# Nanobody replacements at an arginine-rich face of holo-[acyl-carrier-protein] synthase

The site on bacterial holo-[acyl-carrier-protein] synthase poses a mixed chemical problem. Its largely helical surface sets arginines among aromatic rings and scattered carboxylates, so a binder must cover nonpolar groups while accommodating the charges between them. All structures and changes in binding described here come from computation, and none has been measured.

Target sequence: MIIGIGSDLIDIRRIEKTLARHGSRFTERVFTERERAKAESRKRQADTYAKRFAAKEACSKALGTGLSHGVFWRDMEVINLPSGKPTMSLTNGAEVRLQSMMPEGMKAVVHLSITDEYPMAQAFVIIEAVPA

Starting nanobody (VHH): QVQLVESGGGSVQPGESLRLSCQASGRSIINDDMAWYRQAPGKQRELVARILPDGSIKYGDSAWGRFTISRDNTRNTVYLQMTSLNVEDTAVYYCNGSGFSGADFLEIKDYWGRGTQVTVSS

Predicted complex (target, then binder):
């Protein structure tokens, strides 16, 4: 059963400007070491950063908290499965919030879809409760 | 209006320890990056340590292994525990806070304390 939904649309050019102005202060605040390594291995680093920023925003909306109630940027990590499919790994306060949303006897599955068409990036998150 | 007030500075001998405190008012620090910087006479201001809202820490080169930053969000306070102090640690130590502002929260705005003097001399 669907428990939460969120989406976010961001202009990649805003991320480009933030990267130019704030550099590692921005990237270290918002992204995990693994996420930064992934983004910095790409030709278009800002595109990767923007997509992952949108994913975290979408996730925070699906949790119903935004970036509050113990839910912080780095607690919502975008990772790739071996197939290359993106998904989210929630830890700390984000994980606590996610578990609090689950009905008795159910576990969470987080679905992530990301796309971009320069200059826009978009992410979509569904939180599903499934039998444990 | 955000204010940061540092305390705990002073004069000590090499090898001794000091604990600096930074009391914030006018804004909750819970969602802000908090940091200590220092500036010695004739040098540029440098990062000592930064602590993110999630508790992640980045240390400056000069602080690694000797200094510990921590935060107490319920008291709106940041600390710097300094150990094994040497003469090269003599500087004004500044508390810094950094929060998101503007649309989409992509702007980072700094706010600073007035500093506290730490002097290490034999």

Numbering is sequential along each chain rather than by an antibody scheme. Residues belong to the nanobody unless marked as the target's. Each mutant is compared with the parent, the best design up to that point, which is retained unless a successor is named.

## CDR2 and CDR3 across the helical face

S56D leaves predicted affinity essentially unchanged. Ser56 in CDR2 hydrogen-bonds to target Arg74. Aspartate could in principle form a salt bridge there, but the mutant cannot be placed reliably enough to tell.

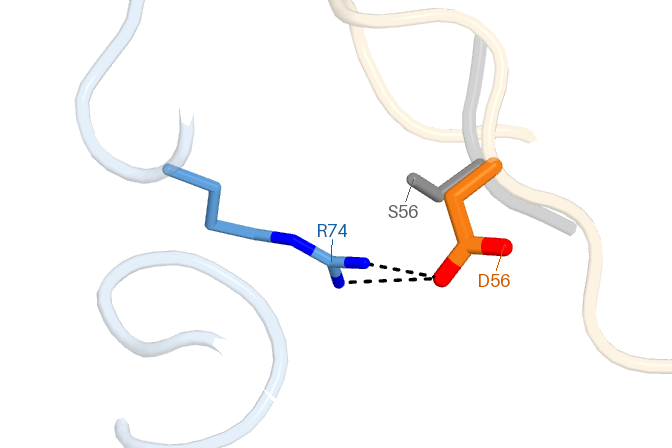
S56D beside target Arg74, with the old side chain gray, the new one orange and target residues blue. Throughout, dashed lines are the polar contacts of just the one model drawn; only those that persist from model to model count as bonds in the text.

Predicted affinity decreases with I108T. Ile108 in CDR3 lies against target His22, Arg25 and Phe26, and its backbone hydrogen-bonds to the histidine. The mutant's pose is uncertain, but the smaller, polar threonine probably covers this patch less well.

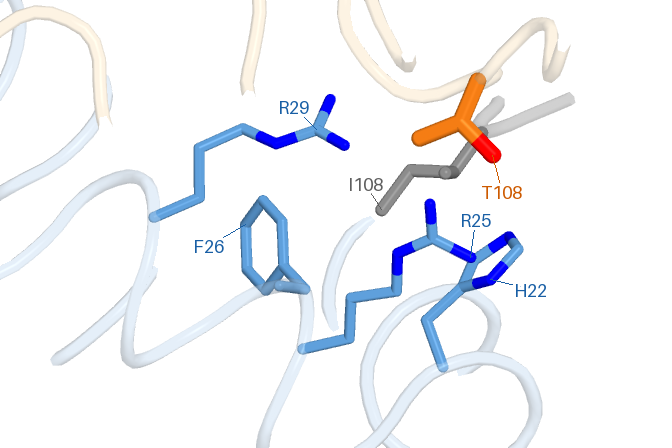
I108T with target His22, Arg25, Phe26 and Arg29.

L106A/E107W makes little difference to predicted affinity, although the nanobody shifts. Leu106 contacts target Arg14, Ile15, Phe26 and Phe53, whereas alanine makes no lasting contact. Trp107 exchanges the glutamate's salt bridge to target Arg21 for packing on target His22, Arg25 and Arg29. Phe105 also reaches target Arg14 and Ile15, so new packing may offset the losses.

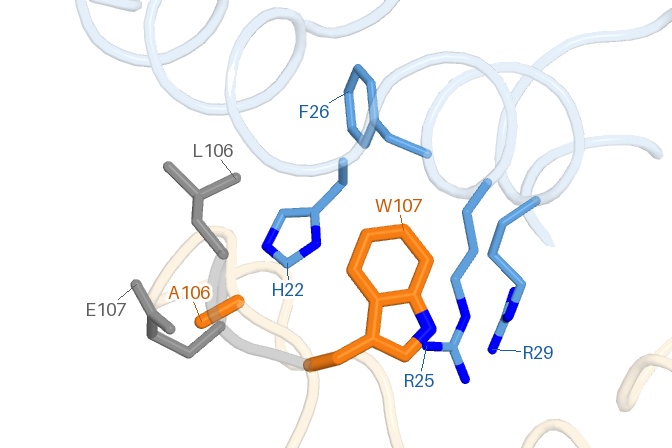
L106A/E107W near target His22, Arg25, Phe26 and Arg29, with the old binder superposed on the new pose.

With R50G/I108Y, predicted affinity decreases and no dependable pose emerges. Glycine removes a positive charge close to target Arg25, which might relieve repulsion, while tyrosine may be too bulky for the Ile108 site. The two effects cannot be separated.

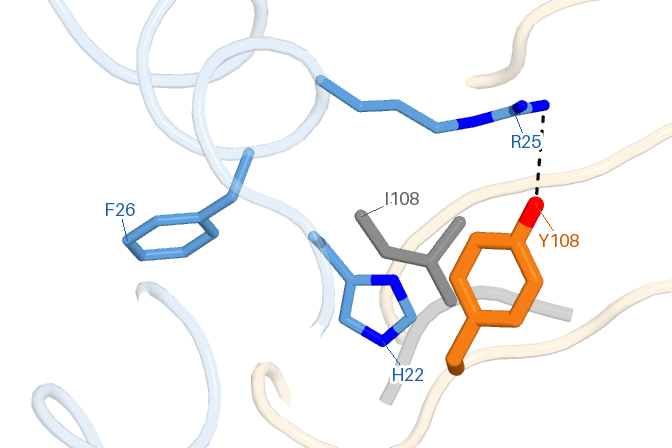
I108Y with target His22, Arg25 and Phe26.

D54N/L106Q also decreases predicted affinity. Asparagine lacks the charge with which Asp54 pairs with target Arg74, and glutamine brings a polar amide to the leucine's largely nonpolar surroundings. Either could be responsible, and the binding geometry is unresolved.

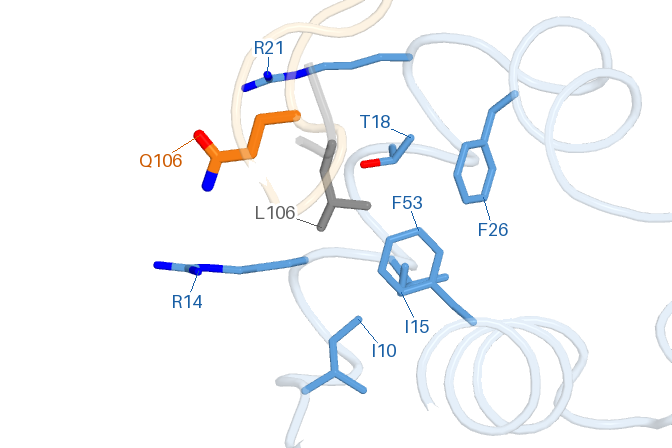
L106Q among target Arg14, Ile15, Thr18, Phe26 and Phe53.

## CDR1, CDR2 and the surface around target Arg29 and Arg74

For S56G, predicted affinity increases sharply. The serine's hydrogen bond to target Arg74 disappears, and glycine only grazes that residue. However, Pro53 now packs against target Arg29 and Lys58 against target Glu28, while Ser98 loses its backbone bond to target Arg29. Glycine's small size or backbone freedom may let CDR2 settle more favorably. This mutant becomes the parent.

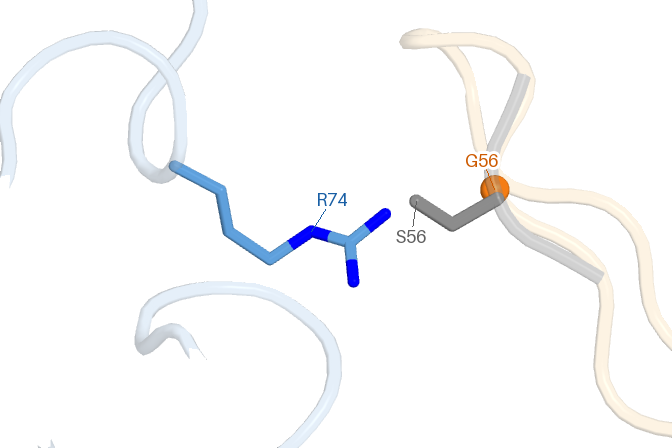
S56G beside target Arg74.

N31D/L52F increases predicted affinity, and both replacements are carried forward. Position 31 in CDR1 keeps its backbone hydrogen bond to target Arg29. Leu52 touches only that arginine, whereas Phe52 also reaches target Glu28 and Arg74. A broad aromatic face plausibly suits the flat guanidinium groups and aliphatic stems of the arginines.

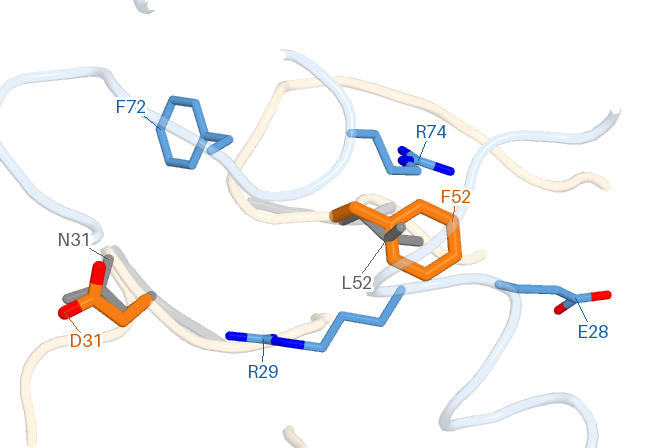
N31D/L52F near target Glu28, Arg29, Phe72 and Arg74.

A large decrease in predicted affinity follows G56E/K58Q. Glutamate restores a side chain where glycine is favored, and glutamine cannot reproduce the Lys58 salt bridge to target Glu28. Both are plausible costs, although the model offers no trustworthy pose to examine.

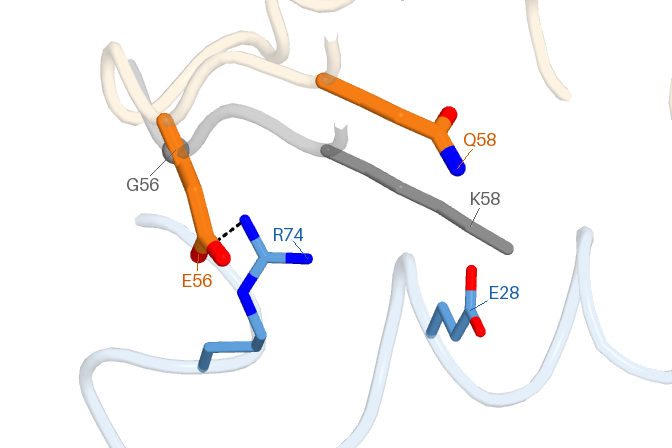
G56E/K58Q with target Glu28 and Arg74.

Predicted affinity decreases for K58R/L106T. Arg58 preserves the salt bridge and packing with target Glu28. Thr106 keeps its contacts with target Thr18 but loses the leucine's reach to target Arg14, Ile15, Phe26 and Phe53. That loss is the likelier cause, with no large neighbor such as Trp107 introduced to compensate.

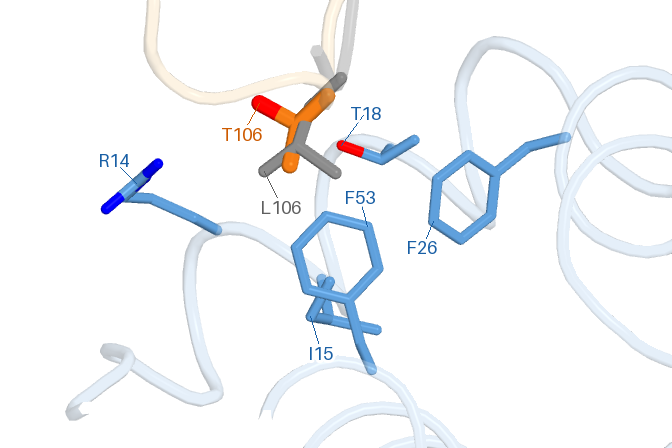
L106T with target Arg14, Ile15, Thr18, Phe26 and Phe53.

The reversion D31N has no appreciable effect on predicted affinity. Both residues bond to target Arg29 through the backbone, so side-chain charge seems unimportant here. This points to Phe52 as the source of the N31D/L52F gain.

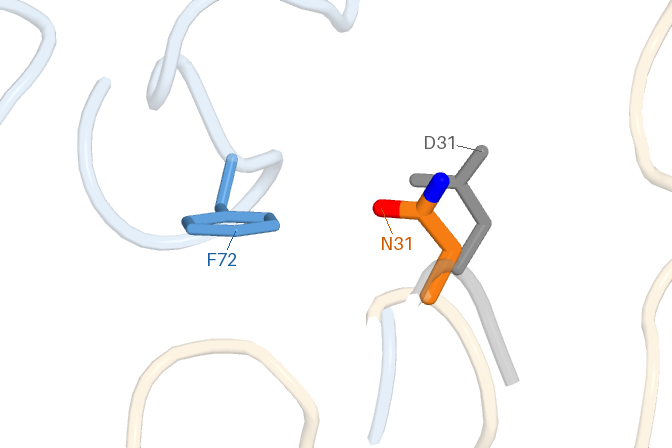
D31N near target Phe72.

Predicted affinity also holds steady with I30S. Neither isoleucine nor serine at this CDR1 position maintains contact with the target, which probably explains the tolerance.

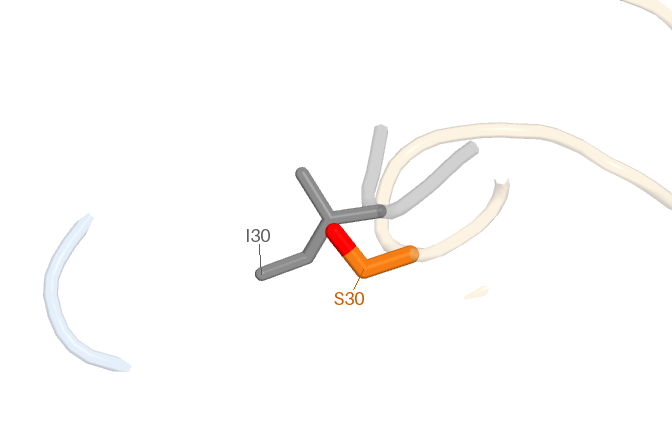
I30S, with no target residue close enough to be drawn.

## CDR3 and the CDR2 edge of the interface

S98A/A103G increases predicted affinity and supplies the next parent. Position 98 trades a hydrogen bond to target Arg25 for a backbone bond to target Arg29, and position 103 gives up a marginal contact with target Arg14. Phe105 gains packing on target Phe53 and Ile108 on target Phe26, while Leu106 leaves target Ile15. The smaller residues may let CDR3 sit better against the aromatic rings, but neither can be credited alone.

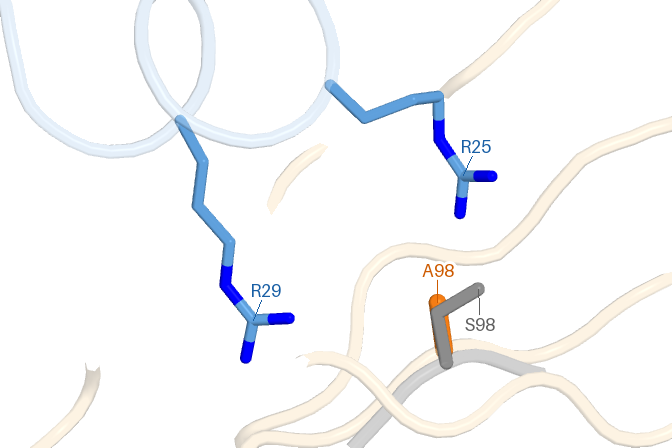
S98A with target Arg25 and Arg29.

With F100E/E107N, predicted affinity decreases steeply. Phe100 rests on target Phe26 and Arg29, and Glu107 forms a salt bridge with target Arg21. Neither new residue holds a contact, and Phe105 loses target Phe53. Even beside an arginine, a carboxylate appears a poor substitute for the ring, though the lost salt bridge may share the blame.

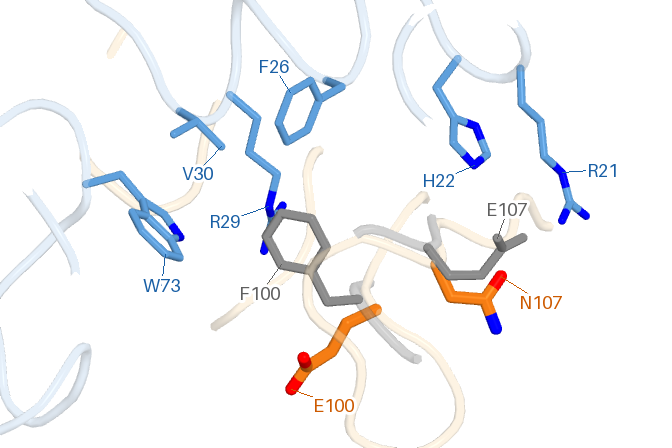
F100E/E107N near target Arg21, His22, Phe26, Arg29 and Trp73.

F52D alone causes a large decrease in predicted affinity. Aspartate gains a salt bridge to target Arg74 but forfeits the ring's packing on target Glu28, Arg29 and Arg74, and nearby Arg50 and Lys58 lose packing too. Surface coverage seems to matter more here than complementary charge.

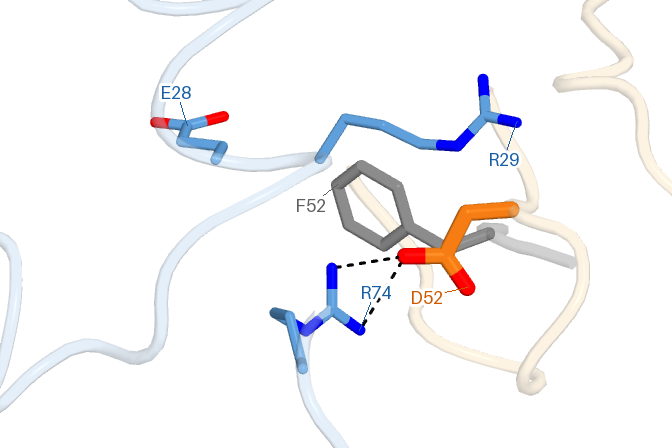
F52D with target Glu28, Arg29 and Arg74.

Predicted affinity decreases markedly for D54H/E107M. His54 stays against target Phe72 and hydrogen-bonds to the backbone of target Gly70, but the salt bridge to target Arg74 is gone. Met107 merely brushes target Arg21 and His22 in place of the glutamate's ion pair. The combined loss of these charge interactions probably outweighs the new bond.

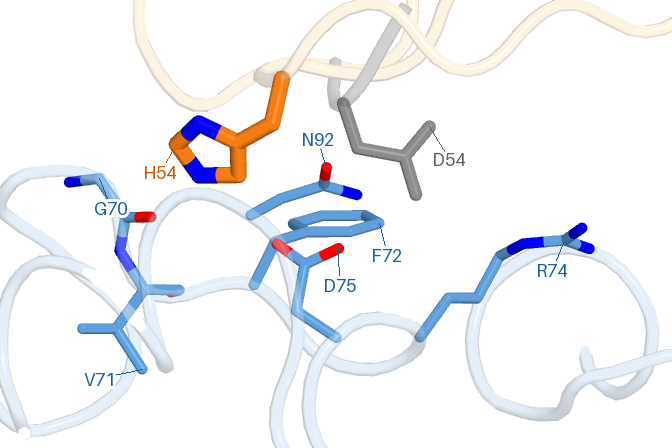
D54H near target Gly70, Phe72, Arg74 and Asp75.

D104G/F105R leaves predicted affinity about level. Gly104 lacks the aspartate's salt bridge to target Arg14, and Arg105 does not maintain the ring's packing on target Phe53 and Trp73. Leu106 gains contact with target Thr18, but the contacts do not fully explain this tolerance.

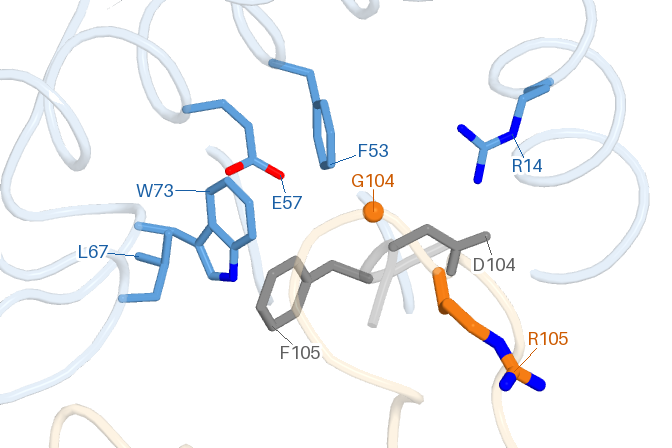
D104G/F105R with target Arg14, Phe53, Glu57 and Trp73.

For D54F/F100M, the decrease in predicted affinity is large. Phe54 retains contact with target Phe72 but cannot form a salt bridge with target Arg74, which also loses contact with Phe52. Met100 keeps target Arg29 but not target Phe26. Hydrophobicity alone appears insufficient at one or both positions.

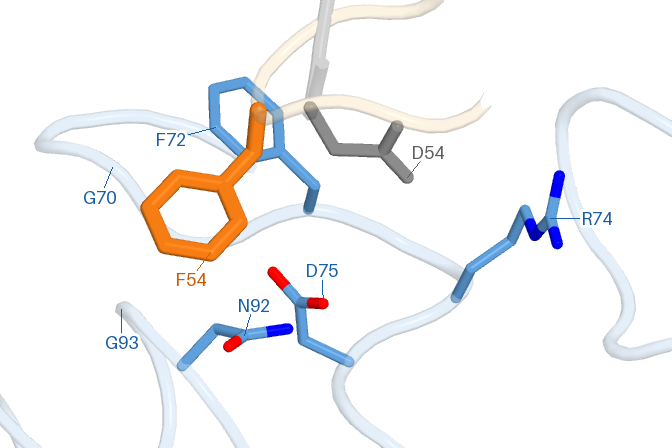
D54F near target Gly70, Phe72, Arg74 and Asp75.

D104E produces no clear change in predicted affinity. A backbone hydrogen bond to target Arg14 replaces the salt bridge. Phe100 gains target Val30 and Trp73, while Phe105 moves from target Phe53 and Trp73 to target Lys17, suggesting that this stretch of CDR3 has several comparable arrangements.

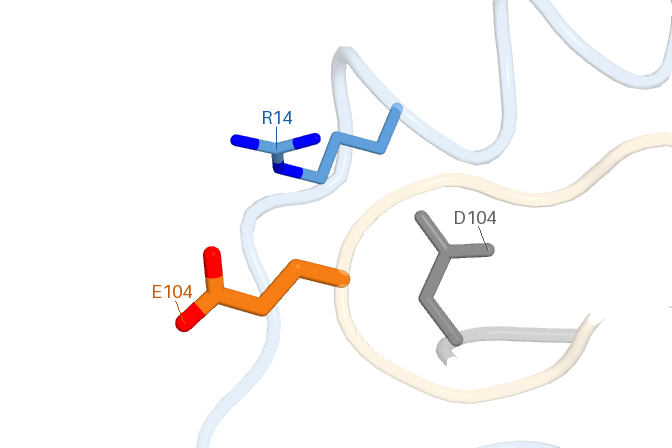
D104E beside target Arg14.

## The interface as a whole

The best design carries N31D/L52F/S56G/S98A/A103G. Its interface is modelled with confidence, and its predicted affinity is far above that of the starting nanobody.

Final sequence: QVQLVESGGGSVQPGESLRLSCQASGRSIIDDDMAWYRQAPGKQRELVARIFPDGGIKYGDSAWGRFTISRDNTRNTVYLQMTSLNVEDTAVYYCNGAGFSGGDFLEIKDYWGRGTQVTVSS

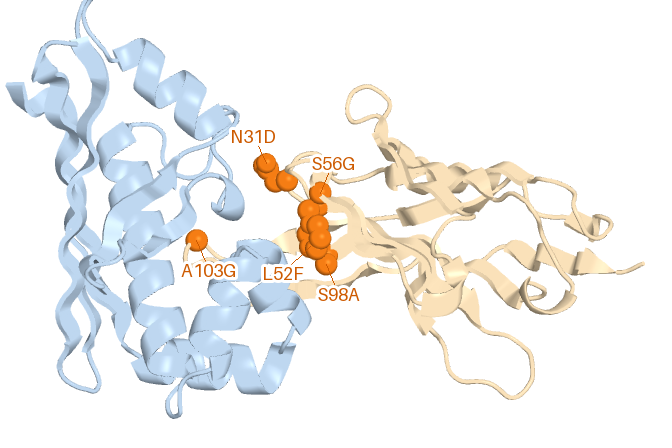
The final complex, with the target pale blue, the nanobody pale orange and side chains that differ from the start shown as orange spheres.

The predictions favor nonpolar coverage of this charged surface. The clearest preferences are an aromatic ring at position 52, spanning target Glu28, Arg29 and Arg74, and isoleucine at 108, against target His22, Arg25 and Phe26. Paired replacements also support Phe100 over target Phe26 and Arg29, and Leu106 near target Phe26 and Phe53 unless other packing compensates. Small residues are favored within the loops, namely Gly56 and the combination of Ala98 with Gly103.

Charge appears useful around this packing. Asp54 pairs with target Arg74, Lys58 with target Glu28 and Glu107 with target Arg21, although none is tested in isolation. The salt bridges from Asp33 to target Arg29 and from Asp110 to target Arg25 are present but untested. Positions 30, 31, 104 and 105 tolerate the replacements tried.

The predictions argue against shortening or polarizing the side chains that cover the target's aromatic patch without replacing their packing, and against exchanging an aromatic ring for a carboxylate simply because an arginine is nearby.